# Side-chain replacements in a minibinder against a Streptomyces protein

The target was a putative membrane protein from Streptomyces, possibly just one domain of it, and the binder was a 66-residue miniprotein.

Target: MSLSFRNSYRTLVSVAYIKRFPNCPEGWLKRGWWNIQPGATVTVDGANVSAVNRFWYFHAEATDGAVWAGPIVTCVTNNAFEWCLNRCDPPTRNEGFREFDVNGFTNFTINLTP

Starting binder: YKKYFFSYEESKKAVEYLKKNGLVKEFQRYLKKRYGMDVPENEIKDFRRLIILPYALEFLEERKKQ

In silico complex, binder last:
């Protein structure tokens, strides 16, 4: 059971994601970064991806400036982080996350393509 | 969607207002008509989707203008 990202882009891609997480005051947890080489697949979460909520969010950014983003803006930091949604310890930057639906599956892989 | 930043707390209050005032169905229709989104009522009421929260604020603001 897992959430994975596959890097089908030509440069290294760094990934952050947001999941439903009742233990946070806001009910959401954001985690980054996984640095994924071209052609590699990395497992970022070992859970049954539908066990708590089917809707997840991700942001990905490539070293050449390509971005996979969306309208859910929240703060992140350059170092590795595991923050409840409203946590923003400086230095931070604001990045947009996009929704994906794991649709009741126990495993899910996002393919990052050009 | 750069530069758009929403307040989770404001958005949550907006959804709670929709629930208390019987507006969840009306908001569901708004999402469908305006954005083509088919969102079941339970996904709205249970805060299962972050992406719709800014739209709850938008919906209430537009309702006040009318």
């Amino acid at each position: 059971m897992s959430l994975s990202f596959r890097n089908s882009y030509r440069t290294l891609v760094s990934v952050a994601y947001i999941k439903r997480f009742p233990n946070c005051p806001e009910g959401w947890l954001k985690r980054g970064w996984w640095n994924i080489q071209p052609g590699a697949t990395v497992t970022v979460d070992g859970a049954n991806v539908s066990a708590v909520n089917r809707f997840w969010y991700f942001h990905a950014e490539a070293t050449d400036g390509a971005v996979w983003a969306g309208p859910i803006v929240t703060c992140v930091t350059n170092n590795a982080f595991e923050w409840c949604l409203n946590r923003c310890d400086p230095p931070t930057r604001n990045e947009g996350f996009r929704e994906f639906d794991v649709n009741g599956f126990t495993n899910f892989t996002i393919n990052l393509t050009p | 969607y750069k530069k758009y930043f929403f307040s989770y707390e404001e958005s949550k209050k907006a959804v709670e207002y929709l629930k208390k005032n019987g507006l969840v169905k009306e908001f569901q229709r708004y999402l469908k008509k305006r954005y083509g989104m088919d969102v079941p009522e339970n996904e709205i009421k249970d805060f299962r989707r972050l992406i719709i929260l800014p739209y709850a604020l938008e919906f209430l603001e537009e309702r006040k203008k009318q």

The site spanned several strands and their neighbouring loops. The target offered aromatic and aliphatic surface at Trp28, Phe55, Tyr57 and Ile72, with charges at Arg20, Glu26 and Glu99. All structures and binding changes here were computational predictions, not experimental observations. Each variant was built on and compared with the incumbent, the best design up to that point.

## Glutamate in place of Arg49

Computed binding went down with glutamate at binder position 49. The loop arginine had rested against the target's Phe55 and formed a salt bridge with its Glu99. The variant could not be placed reliably, plausibly because an ion pair had become two neighbouring negative charges.

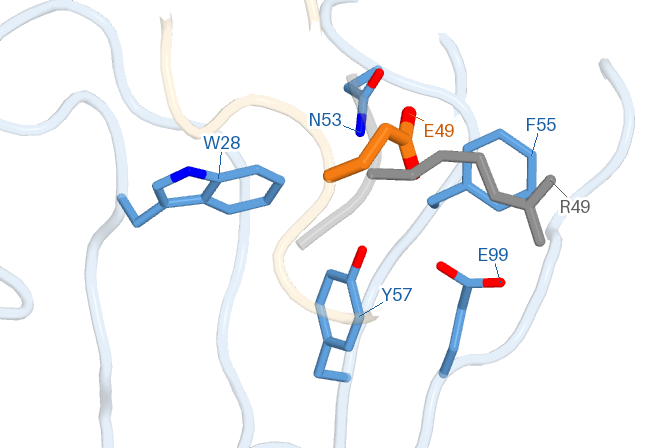
Glutamate (orange) in place of Arg49 (gray), with target residues including Phe55 and Glu99 in blue. Only one of the repeated predictions is pictured each time, with dashes for its possible hydrogen bonds; the text follows the consensus of the predictions, so the two can differ.

## Arginine in place of Glu43

This charge reversal in the binder's third helix ranked lower. Glu43 had lain against the target's Phe55, and no trustworthy pose emerged for arginine. Repulsion from the target's nearby Arg54 was one possibility.

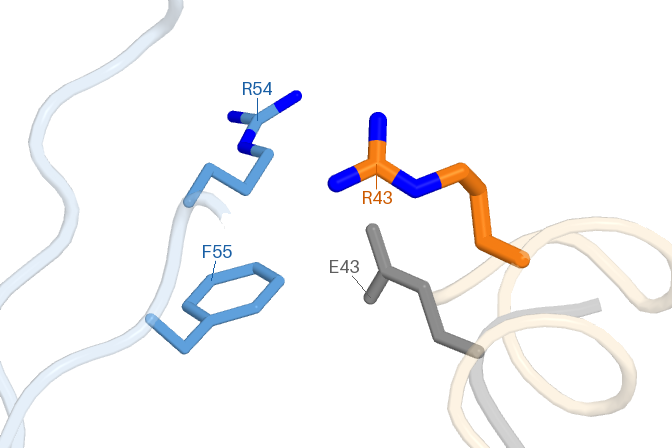
Arginine in place of Glu43, overlaid on the earlier pose beside target Arg54 and Phe55.

## Aspartate in place of Glu43, phenylalanine in place of Leu50

The pair was predicted to diminish binding. Leu50, in the binder's fourth helix, had nestled among the target's Ile18, Trp28, Tyr57, Ile72 and Leu85. A rigid ring might have crowded that space, or the shorter aspartate might have fallen short of target Phe55; the uncertain pose left both open.

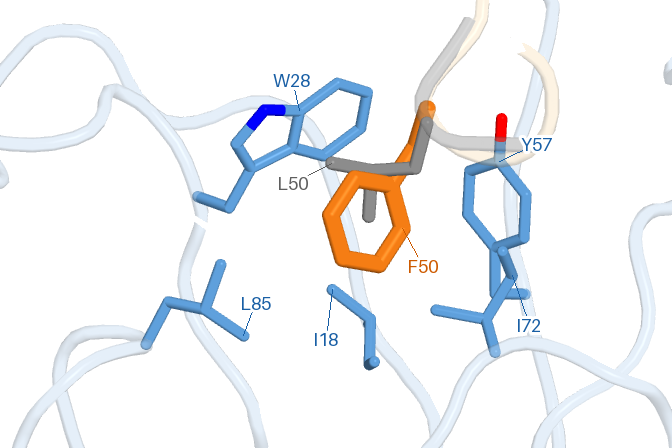
Phenylalanine in place of Leu50 among target Ile18, Trp28, Tyr57, Ile72 and Leu85.

## Proline in place of Arg49, serine in place of Ile51

Predicted binding was weaker, and no dependable pose was found. Proline removed the charge that had paired with target Glu99, while serine gave up the bulk with which Ile51 had covered the target's Pro71, Ile72 and Glu99. Either loss could have mattered.

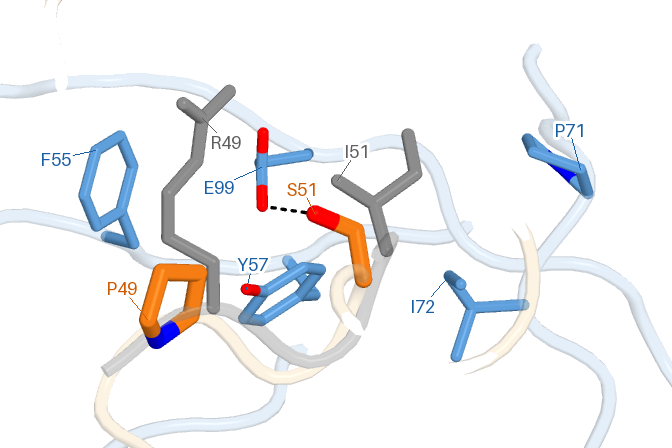
Proline at 49 and serine at 51 near target Phe55, Pro71, Ile72 and Glu99.

## Glutamine in place of Glu43

Even this conservative replacement ranked lower, leaving the binder's placement uncertain. Glutamine kept glutamate's shape but not its charge, which suggested that the carboxylate mattered. The original contact with target Phe55 did not explain why.

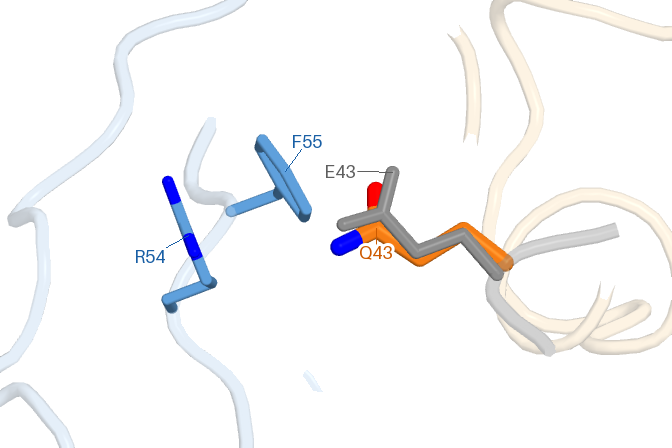
Glutamine in place of Glu43, superimposed on the earlier pose by target Arg54 and Phe55.

## Threonine in place of Ile51, phenylalanine in place of Pro54

Computed binding went up, and this variant became the incumbent. In the fourth helix, Thr51 traded isoleucine's packing for a hydrogen bond to target Glu99, while Phe54 reached target Ile72 where proline had made no lasting contact. The binder's Arg49 also settled against Glu99 and its Phe47 backbone hydrogen-bonded to target Arg20, although Leu50 lost target Leu85. A hydroxyl by the carboxylate and a ring on hydrophobic surface both made chemical sense, but their shares could not be separated.

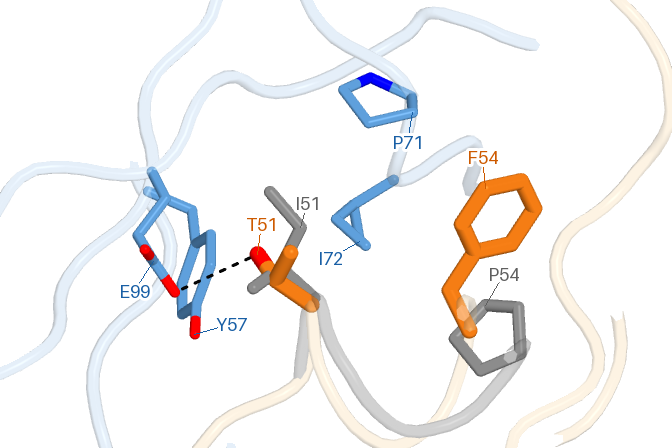
Threonine at 51 and phenylalanine at 54 with target Pro71, Ile72 and Glu99.

## Serine in place of Phe5, glycine in place of Arg49

This variant ranked far lower and had no reliable pose. In the incumbent, Phe5 in the binder's N-terminal loop had leaned on target Thr74. Shrinking it while deleting the side chain that bridged to target Glu99 probably weakened two separate footholds.

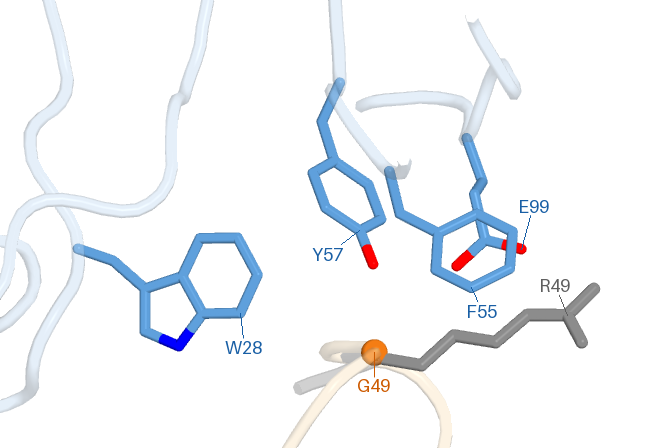
Glycine in place of Arg49 near target Phe55, Tyr57 and Glu99.

## Leucine in place of Glu43, arginine in place of Thr51

Computed binding fell steeply. Glu43 had only grazed the target's Arg54 and Phe55, whereas Thr51 had hydrogen-bonded to its Glu99. Arginine could in principle pair with that carboxylate, but may have been too long; with no settled pose, leucine was also a suspect.

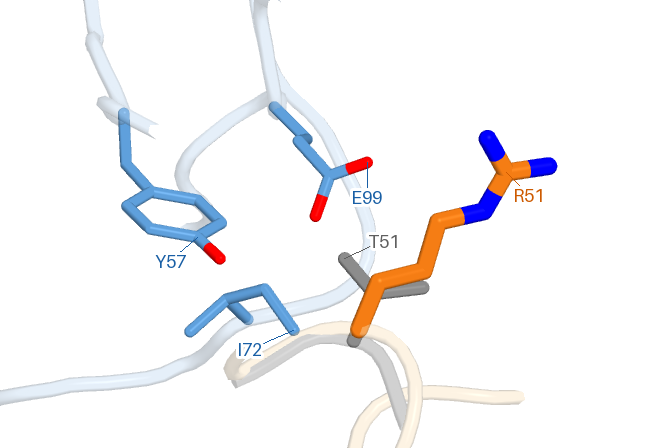
Arginine in place of Thr51 beside target Tyr57, Ile72 and Glu99.

## Glutamate in place of Phe5, phenylalanine in place of Glu9, histidine in place of Leu50

Together these were predicted to diminish binding greatly, and the complex was poorly defined. Glu9, in the binder's first helix, had merely brushed target Asn86. The likelier costs were polar side chains where Phe5 had met target Thr74 and Leu50 had met target Trp28, Tyr57 and Ile72.

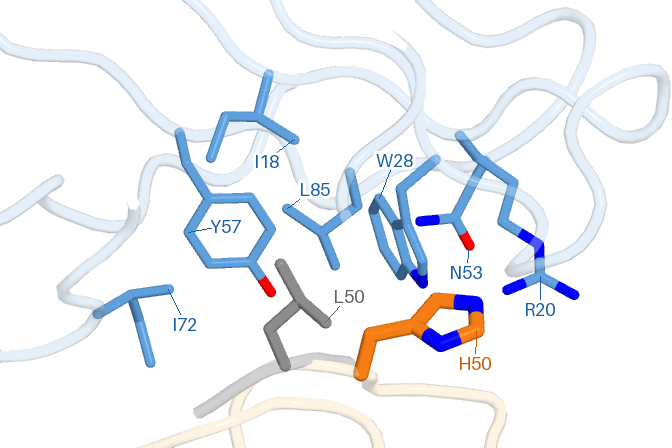
Histidine in place of Leu50, laid onto the earlier pose among target Trp28, Tyr57 and Ile72.

## Histidine in place of Arg49, tyrosine in place of Leu50

Predicted binding was much weaker. Histidine, shorter and mostly neutral, was unlikely to sustain the salt bridge to target Glu99, and tyrosine may have overfilled leucine's space by target Trp28. No credible pose was available to check either idea.

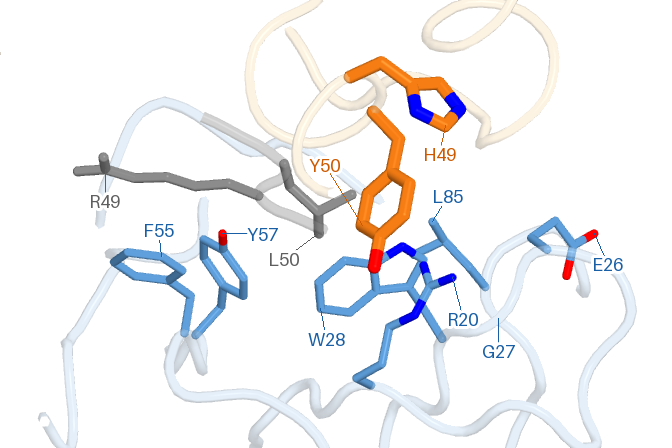
Histidine at 49 and tyrosine at 50, overlaid on the earlier pose near target Trp28, Phe55 and Tyr57.

## Aspartate in place of Phe6

The replacement ranked lower. From the binder's N-terminal loop, Phe6 had packed against the target's Ile72 and Val73 and made a backbone-to-backbone hydrogen bond with Val73. Aspartate held none of these contacts, suggesting that hydrophobic packing had helped keep the backbone in position.

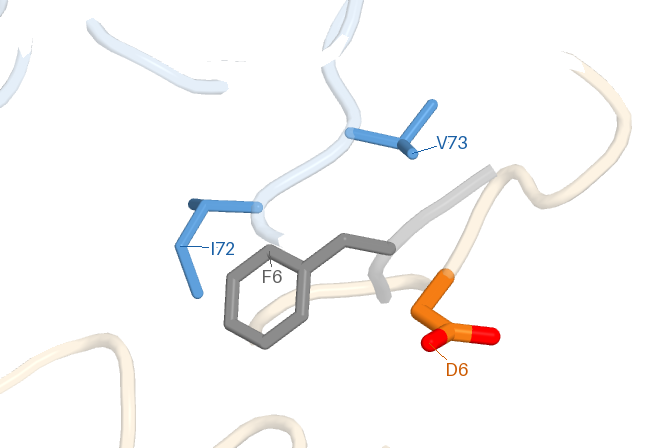
Aspartate in place of Phe6 next to target Ile72 and Val73.

## Isoleucine in place of Phe5

Isoleucine was predicted to boost binding and was carried forward. It rested on target Asn94, where phenylalanine had touched Thr74; perhaps the compact, branched side chain fitted better. The contacts explained little, however: binder Tyr8 lost target Leu85, binder Phe47 lost its hydrogen bond to target Arg20, and binder Glu9 approached the like-charged target Glu26.

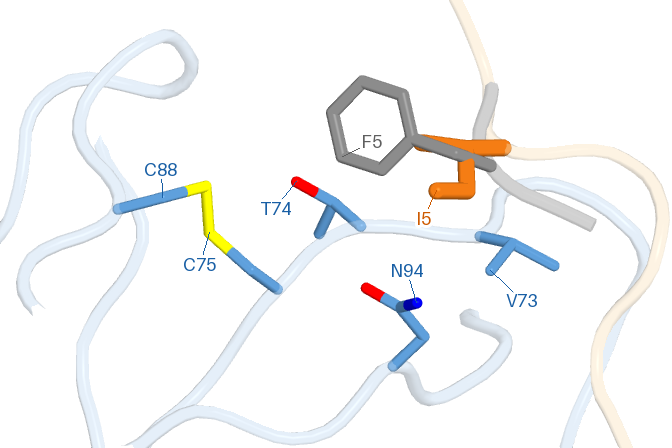
Isoleucine in place of Phe5 near target Val73, Thr74 and Asn94.

## Tyrosine in place of Ile5, serine in place of Thr51

Computed binding dropped sharply, with no convincing pose. Tyrosine put a large ring where isoleucine had met target Asn94. Serine kept the hydroxyl that had bonded to target Glu99 but lacked threonine's methyl group, so either replacement might have disturbed the fit.

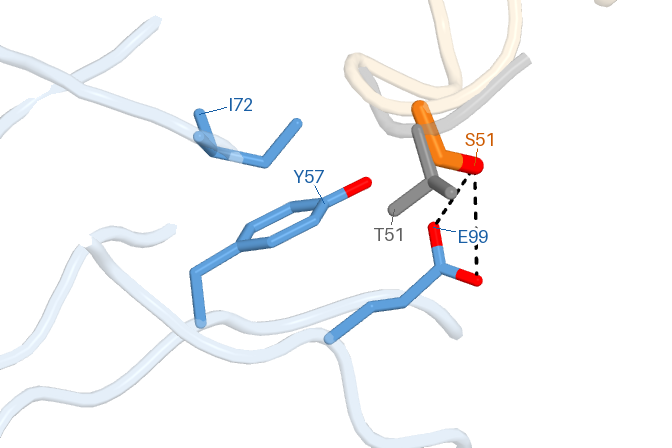
Serine in place of Thr51 by target Tyr57, Ile72 and Glu99.

## Serine in place of Thr51, tyrosine in place of Phe54

This pair ranked far lower. Ser51 still hydrogen-bonded to target Glu99, but Tyr54 lost phenylalanine's hold on target Pro71 and Ile72, perhaps because its hydroxyl suited that nonpolar patch poorly. The binder's N-terminal contacts also rearranged: new ones, including Glu9 with target Asn86, came as Ile5 left target Asn94 and Phe6 lost its backbone bond. Serine, shared with the previous variant, could not be excused.

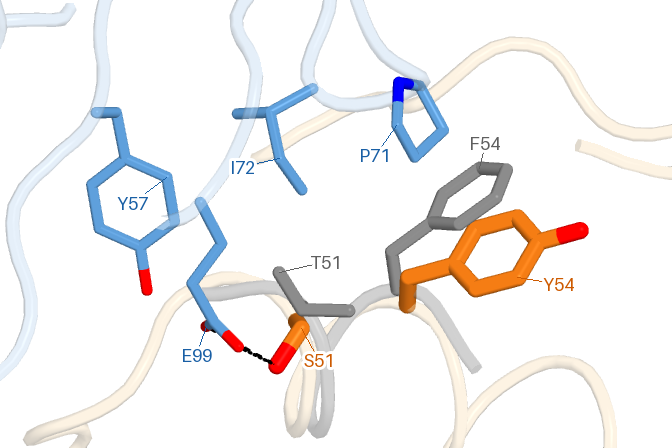
Serine at 51 and tyrosine at 54 with target Pro71, Ile72 and Glu99.

## Lysine in place of Tyr8, isoleucine in place of Arg49

Predicted binding was far weaker, and the pose was unresolved. Tyr8, in the first helix, had lain against target Glu26 and Trp28. Lysine offered Glu26 a complementary charge, but isoleucine could not form arginine's salt bridge to target Glu99, plausibly the larger effect.

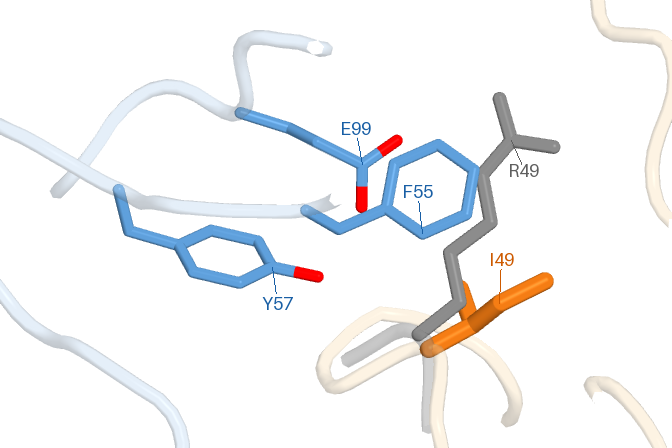
Isoleucine in place of Arg49 near target Phe55, Tyr57 and Glu99.

## Asparagine in place of Arg49, glutamate in place of Leu50

These replacements were predicted to diminish binding severely. No firm pose emerged, but asparagine removed the charge facing target Glu99, and glutamate presumably forced a carboxylate into the hydrophobic cluster of target Trp28, Tyr57 and Ile72.

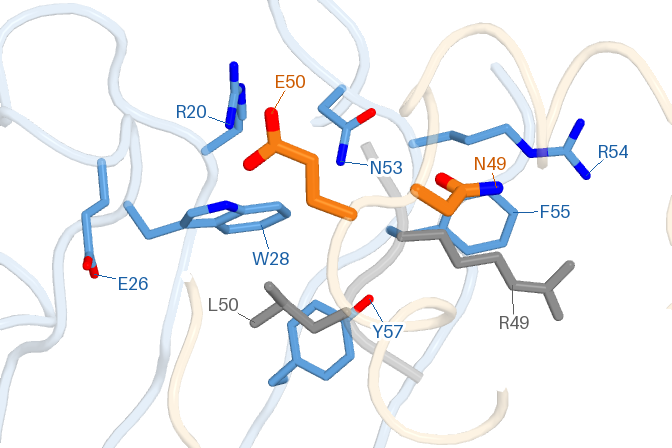
Asparagine at 49 and glutamate at 50, set onto the earlier pose near target Trp28, Phe55 and Tyr57.

## Arginine in place of Lys3, asparagine in place of Arg48

The variant ranked higher and took over as incumbent. Binder position 3 had no persistent contact before or after. Loop residue Arg48 had hydrogen-bonded to the target's Val52 backbone but sat near its positively charged Arg20. Asn48 instead hydrogen-bonded to Arg20 and packed against target Asn53, keeping the backbone bond to that residue. Turning repulsion into a hydrogen bond was the likelier explanation, although it was not tested alone.

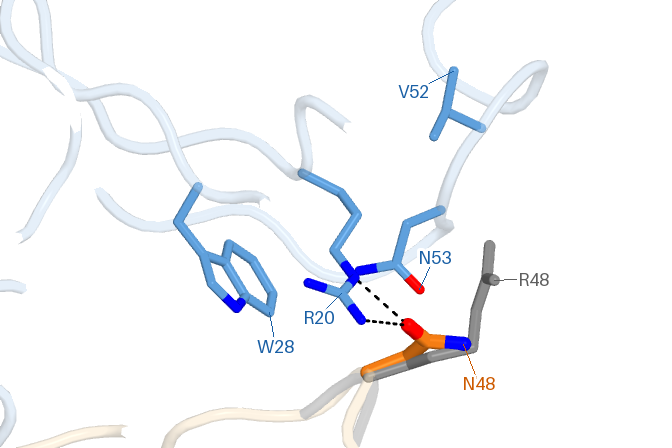
Asparagine in place of Arg48 with target Arg20, Val52 and Asn53.

## Arginine in place of Tyr4, asparagine in place of Ser7, leucine in place of Tyr8

Computed binding went up, and all three were kept. Binder position 4 still only skimmed target Val73, and position 7 stayed free of stable contacts. Leu8 retained target Glu26 but gave up Trp28, while binder Glu9 no longer sat close to Glu26. That relief of like charges may have helped, but the contacts singled out no replacement.

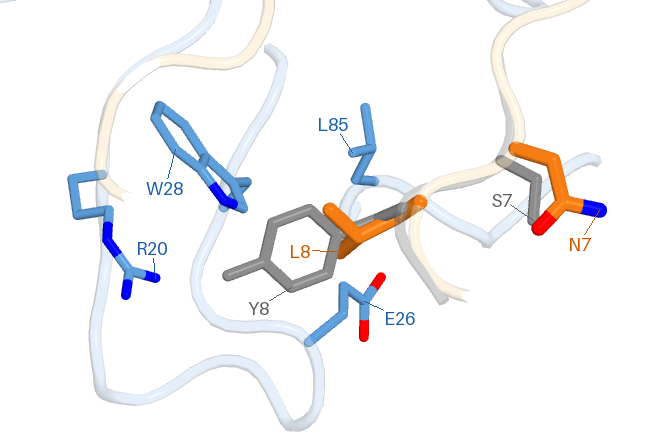
Asparagine at 7 and leucine at 8 near target Glu26, Trp28 and Leu85.

## The final design and what the target favored

That last variant was the best overall, with a confidently modelled interface and far stronger predicted binding than the start.

Final binder: YKRRIFNLEESKKAVEYLKKNGLVKEFQRYLKKRYGMDVPENEIKDFNRLTILFYALEFLEERKKQ

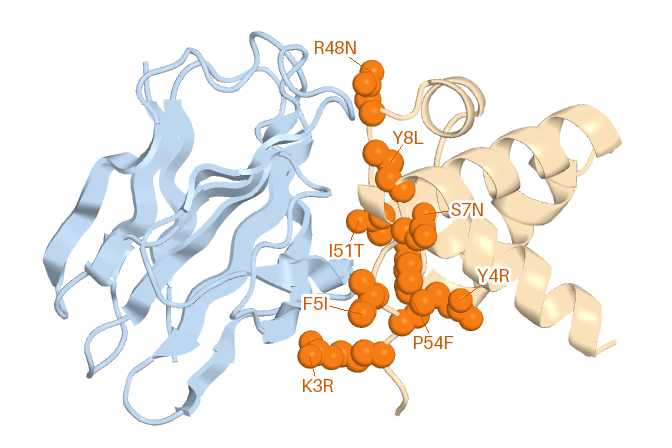
The final complex, with the target pale blue, the binder pale orange and side chains differing from the start as orange spheres.

The predictions favored an interface centred on binder positions 48 to 54: a neutral amide at 48 for target Arg20, arginine at 49 for Glu99 and Phe55, leucine at 50 among Trp28, Tyr57 and Ile72, threonine at 51 for Glu99, and phenylalanine at 54 on Pro71 and Ile72. Glutamate was preferred at binder position 43, beside target Phe55.

A second foothold came from the N-terminal loop, with isoleucine at 5 on target Asn94 and phenylalanine at 6 on target Ile72 and Leu85, its backbone bonded to Val73. In the final model, binder Arg3 also reached target Val73 and the Asn94 backbone, and binder Leu8 lay on target Glu26.

The predictions argued against replacing binder Arg49 or Glu43, or putting a negative charge at 6. Aromatic or polar residues at 50, serine or arginine at 51, and tyrosine at 54 also looked unfavorable, though these were only tried alongside other replacements.